An arginine projects from a helix of PilT, the twitching motility protein of Campylobacterales, offering a binder both a charged tip to pair with and a hydrocarbon stem to lie against. The binder here is a nanobody, and both chains are numbered sequentially, without an antibody numbering scheme.

Target: MKFKTALMGLLFGFSSLYAKSYYVEAGEMFNVEPQLLWAIAKTESNFDIKALNKNKNGTYDIGIMQINSIHLPELKEKYNIEQEDLYNPRVNIHIGAMILKRCLNKHEGNLVNGVTCYNGRIKDNPYGKKVLEELSLALETYNAKENSSVAQRSN

Starting nanobody: QVQLQESGGGLEQAGDSLRLSCAASGLTVPDYRLGWFRQAPGKEREFVAYINDLTGKTYYTNSVKGRFTISRDNAKNTVYLQMNSLKPEDTAVYYCARSLSIRRSEDPGEFDYWGQGTQVTVSS

The arginine, R90, forms a patch with V91 and H94, and the site also includes target E25, M29, D85 and the stretch from K78 to I81. Each candidate is compared with the baseline, the best design so far. All structures and outcomes come from a predictive model, and real binding may differ.

The first candidate is D31P+R103E. Binder D31, in CDR1, has no steady partner, while R103, in CDR3, lies against target Y79 near the like charge of K78. The pair is predicted to be tolerated, without gain, and is not kept. E103 still meets Y79, and removing the apparent repulsion brings no net benefit here.

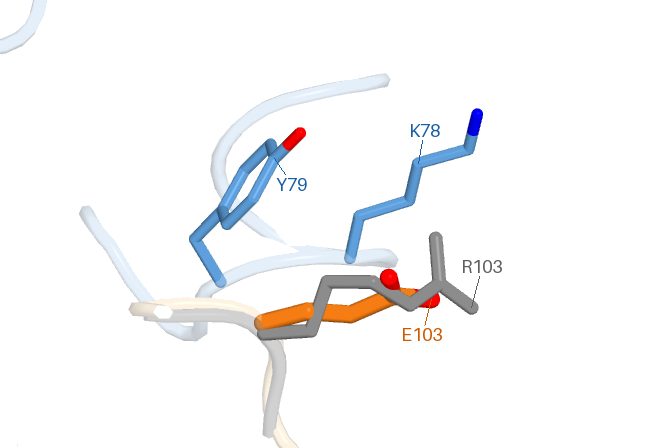
R103E beside target K78 and Y79, with the old side chain gray, the new one orange and target residues blue. Only one of the repeated predictions is pictured each time, with dashes for its possible hydrogen bonds; the discussion ignores those that don't recur across predictions.

S101D+R103E combines the same charge reversal with a mutation at a serine that grazes target M29. This is expected to hurt badly, and no reliable pose emerges. Since E103 is accommodated in the previous candidate, suspicion falls on the aspartate.

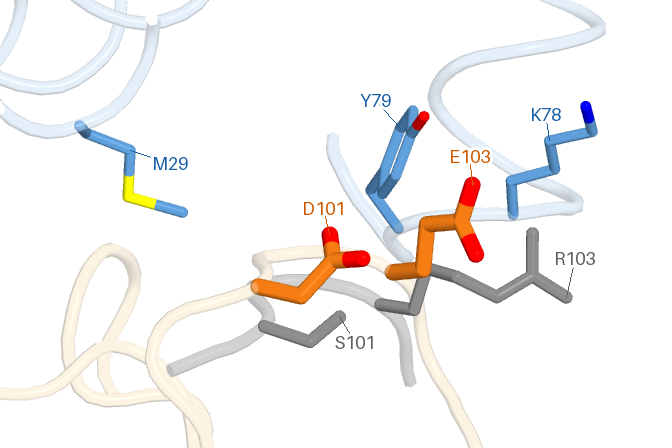
R103E and S101D with target M29, K78 and Y79.

L100S+R103E instead pairs the reversal with the replacement of a leucine that brushes target M29. The combination is predicted to be advantageous and becomes the baseline. S100 remains marginal, and E103 keeps the Y79 contact without repelling K78. Charge relief may contribute, although neither mutation is tested alone.

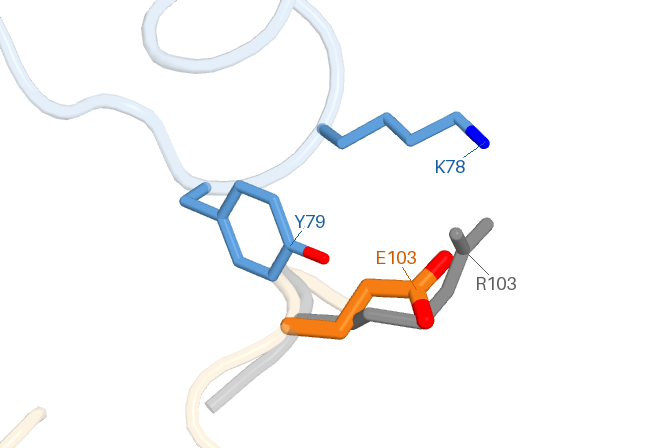
R103E with target K78 and Y79.

S101D+S105G alters two CDR3 serines, the first at the edge of target M29 and the second without a steady contact. It is predicted to be very damaging. Neither new residue engages the target. Both candidates carrying D101 fare poorly, suggesting that a carboxylate suits neither the loop nor its nonpolar neighbor.

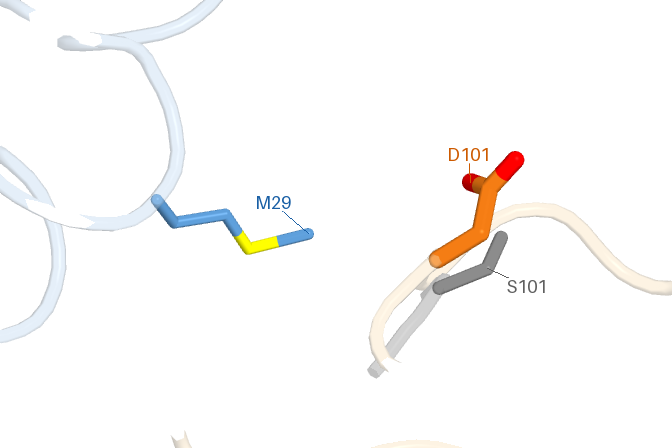
S101D near target M29.

D31P+P108E changes two residues that have no lasting contact with the target. The expected effect is neutral, so the baseline stands. P31 now rests on target E25, M29 and H94, while binder Y32 gives up M29 and H94, including its hydrogen bond to the histidine. The gains and losses may cancel.

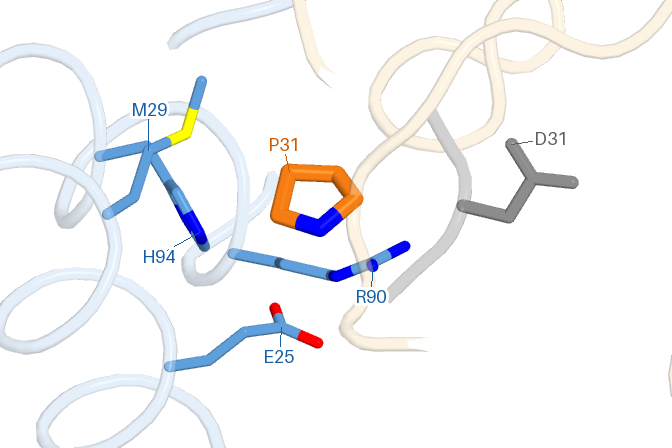
D31P with target E25, M29, R90 and H94, the old binder laid onto the new pose.

In L54G+S100F, the CDR2 leucine being replaced sits against target R90, V91 and H94, and the serine skims M29. Severe damage is predicted, with no dependable placement of the nanobody. Glycine probably leaves the patch uncovered, though the added phenylalanine could also interfere.

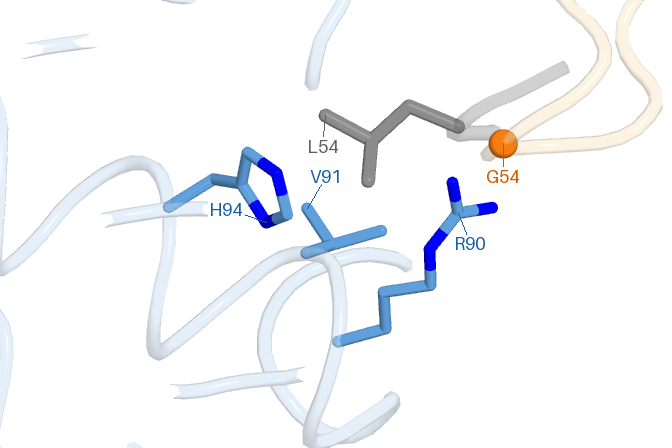
L54G with target R90, V91 and H94, the variant laid onto the earlier design's pose.

L54F+Y59W enlarges that leucine along with binder Y59, which touches and hydrogen-bonds to target N80. These mutations are expected to hurt greatly. The pose becomes uncertain, perhaps because the larger rings fit poorly or because the tyrosine hydroxyl is gone.

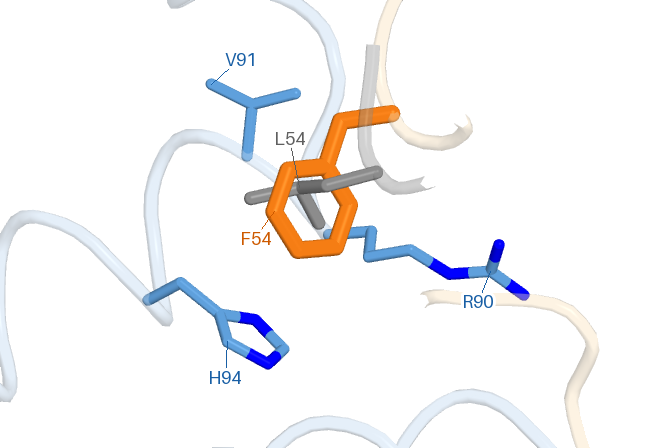
L54F against target R90, V91 and H94.

P30I+L54V exchanges a CDR1 proline that rests on target E25 and shortens the leucine over the R90 patch. The pair is predicted to be highly damaging and yields no trustworthy complex. Valine may lack the necessary reach, and losing proline may loosen CDR1.

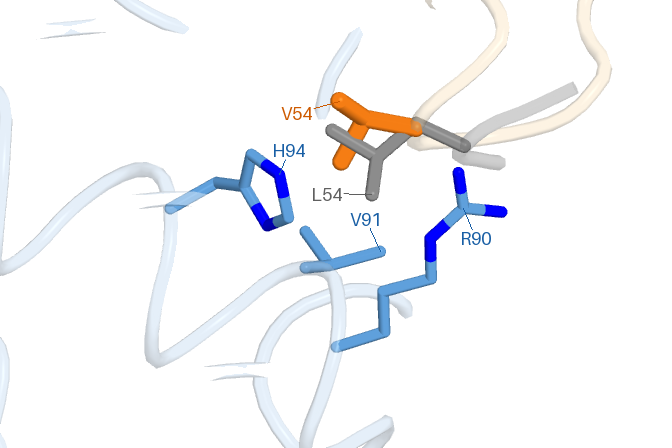
L54V against target R90, V91 and H94.

I102L+E103Q acts on two residues that lie against target Y79, with I102 also meeting M29. Although chemically modest, the mutations are expected to hurt a great deal, and the binding mode is unresolved. Isoleucine's branching may matter, as may glutamate's charge near target K78.

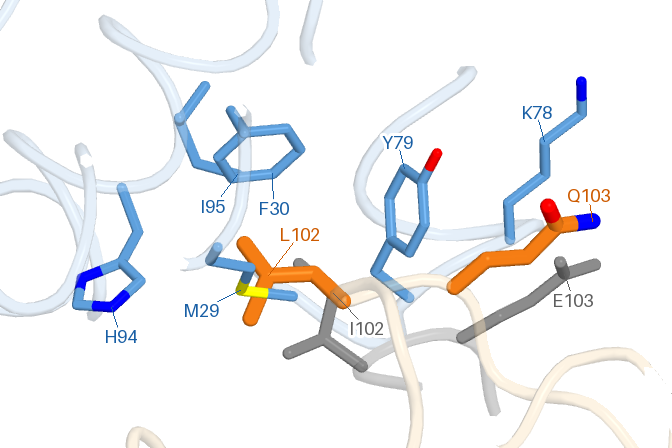
I102L and E103Q amid target M29, K78, Y79 and H94.

T28H+E103F places rings at a threonine that just reaches target E28 and at the glutamate on Y79. The result is predicted to be strongly damaging, with no clear pose. Loss of the acid is shared with the preceding candidate, but the histidine cannot be excluded as a cause.

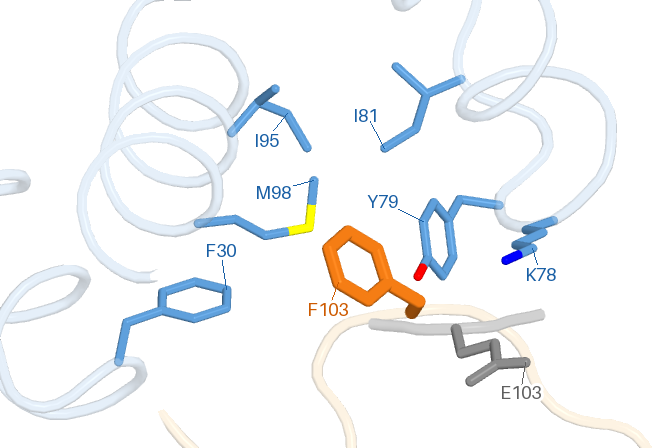
E103F among target F30, K78, Y79 and I81.

Y32H+Y59R replaces two hydrogen-bonding tyrosines, one lying on target M29 and H94, the other on N80. Heavy damage is expected, and the model settles on no arrangement. The replacements probably fail to reproduce tyrosine's combination of ring surface and hydroxyl position.

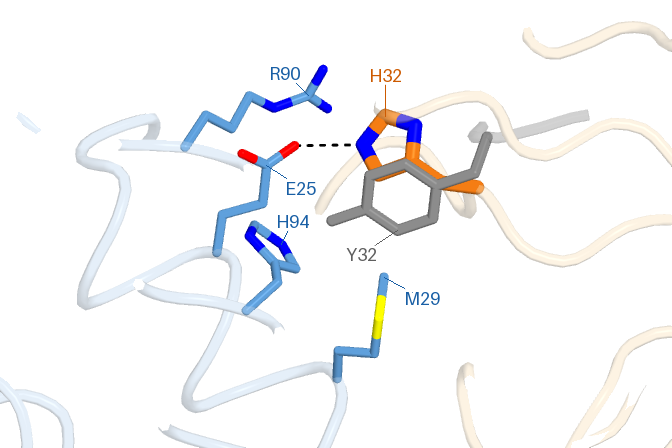
Y32H with target E25, M29, R90 and H94.

Y32R+L54P changes both the tyrosine and the leucine that contact target H94. It is predicted to be very damaging, again without a credible pose. Arginine may be unwelcome near target R90, and proline could distort CDR2.

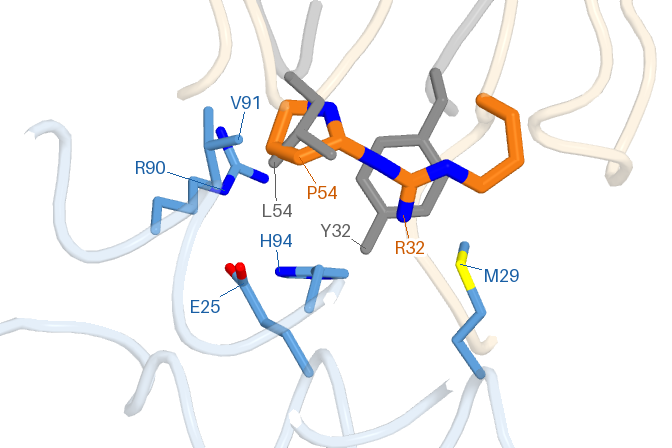
L54P and Y32R with target E25, M29, R90, V91 and H94.

D31P+R104T revisits the unengaged aspartate and replaces an arginine whose backbone hydrogen-bonds to that of target K78. This candidate is expected to help and is carried forward. T104 preserves the backbone bond, while P31 again covers target E25, M29 and H94 at the expense of binder Y32. Because that exchange brings no gain alongside P108E, threonine may contribute, perhaps by reducing positive charge near K78.

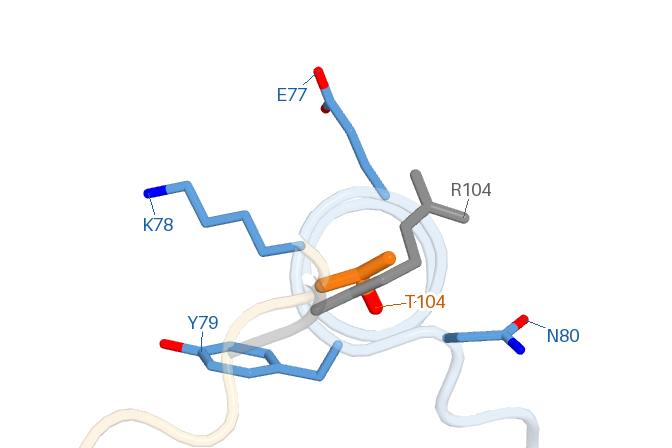
R104T beside target E77, K78, Y79 and N80.

L34M+E110D involves a CDR1 residue and a CDR3 residue, neither steadily touching the target. The pair is predicted to be advantageous and joins the baseline. Both new residues stay out of contact, and binder framework R72 now approaches the like charge of target R90. These contacts do not explain the gain.

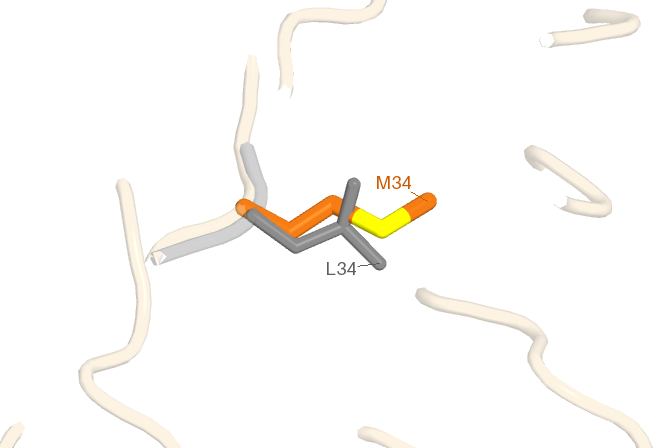
L34M, with no target residue close enough to be drawn.

L54I+T104N swaps the leucine on the R90 patch for its isomer and changes the threonine bonded to target K78. It is expected to hurt substantially. Yet I54 keeps the same partners, N104 retains the backbone bond and adds Y79, and binder R72 no longer lies near R90. The contacts leave the loss unexplained, though side-chain shape at 54 may matter.

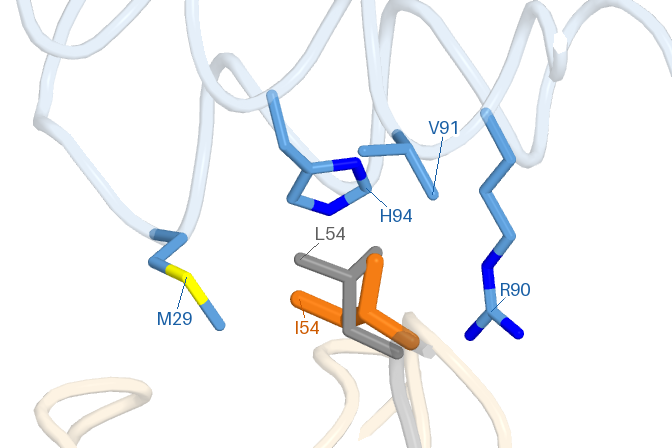
L54I with target M29, R90, V91 and H94.

T55L+T104Q lengthens two threonines, one resting on target I81 and the other bonded to K78. The predicted effect is severely damaging. L55 extends to target D85 and V91, Q104 adds Y79 and N80, and binder Y32 regains its contacts as P31 loses its own. Wider contact need not mean better fit, and leucine may crowd the charged D85.

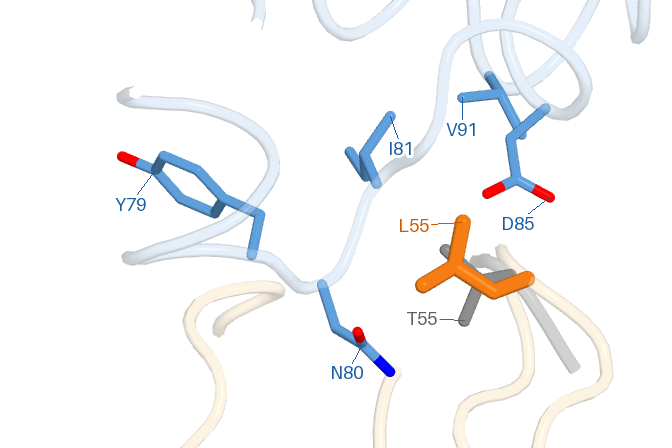
T55L with target Y79, N80, I81, D85 and V91.

D53Q+Y59D replaces an aspartate that holds target R90 through a salt bridge and a backbone hydrogen bond, together with the tyrosine bonded to N80. This is expected to hurt sharply, and no convincing complex forms. Neutral glutamine cannot sustain the ion pair, and aspartate at 59 is probably too short to stand in for tyrosine.

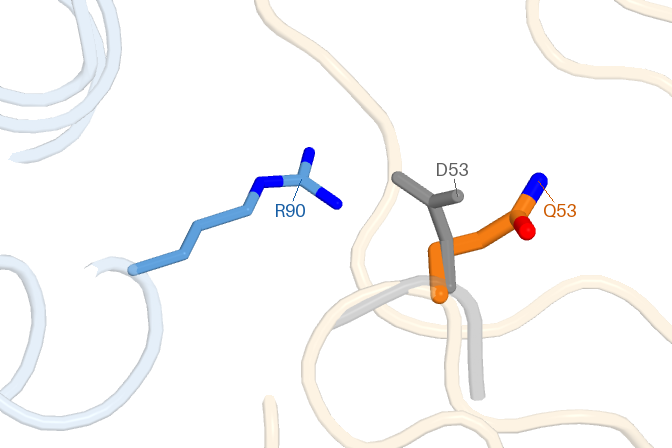
D53Q beside target R90.

L54W+Y59N enlarges the leucine on the R90 patch and shrinks the tyrosine at target N80. It is predicted to be deeply damaging, leaving the pose in doubt. Tryptophan may overfill the space, while asparagine may fall short of its partner.

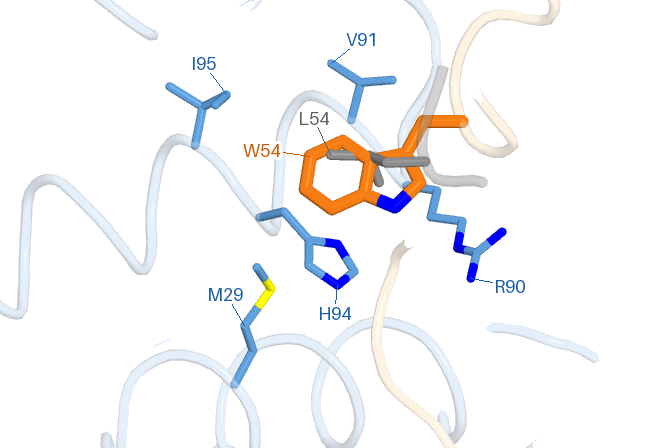
L54W with target M29, R90, V91, H94 and I95.

The best design overall carries D31P+L34M+L100S+R103E+R104T+E110D. Together these mutations are expected to help greatly relative to the start, and the interface is modelled with confidence.

Final nanobody: QVQLQESGGGLEQAGDSLRLSCAASGLTVPPYRMGWFRQAPGKEREFVAYINDLTGKTYYTNSVKGRFTISRDNAKNTVYLQMNSLKPEDTAVYYCARSSSIETSEDPGDFDYWGQGTQVTVSS

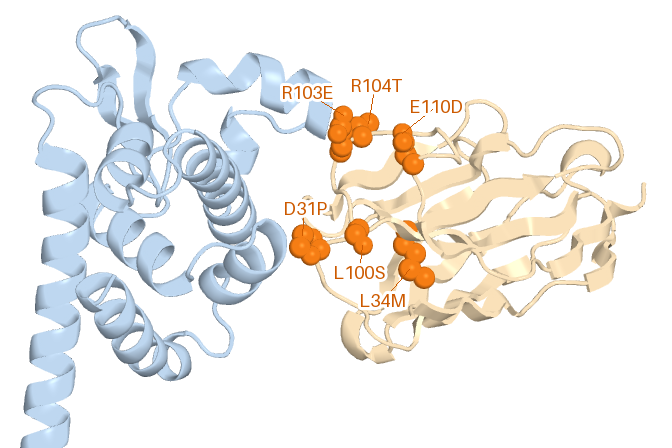
The final complex, with the target pale blue, the binder pale orange and side chains that differ from the start as orange spheres.

The predictions favor a binder that meets target R90 with both charge and nonpolar shape: aspartate at 53 for the salt bridge, and leucine at 54 across R90, V91 and H94. The rest of the favored CDR2 places a small threonine at 55 on target I81, a tyrosine at 59 on N80, and a lysine at 57, never varied, between D85 and the N80 backbone. In CDR1, prolines at 30 and 31 cover target E25, M29 and H94, with tyrosine retained at 32. In CDR3, the preference is for isoleucine at 102 against target M29 and Y79, glutamate at 103 against K78 and Y79, and threonine at 104 with its backbone bonded to K78.

The predictions argue against aspartate at binder position 101, against removing the acids at 53 and 103, and against replacing Y32, Y59 or L54, the last even with its isomer. Because the mutations come in pairs, each of these preferences is an inference. They point toward matching shape and charge rather than adding bulk to gain contacts.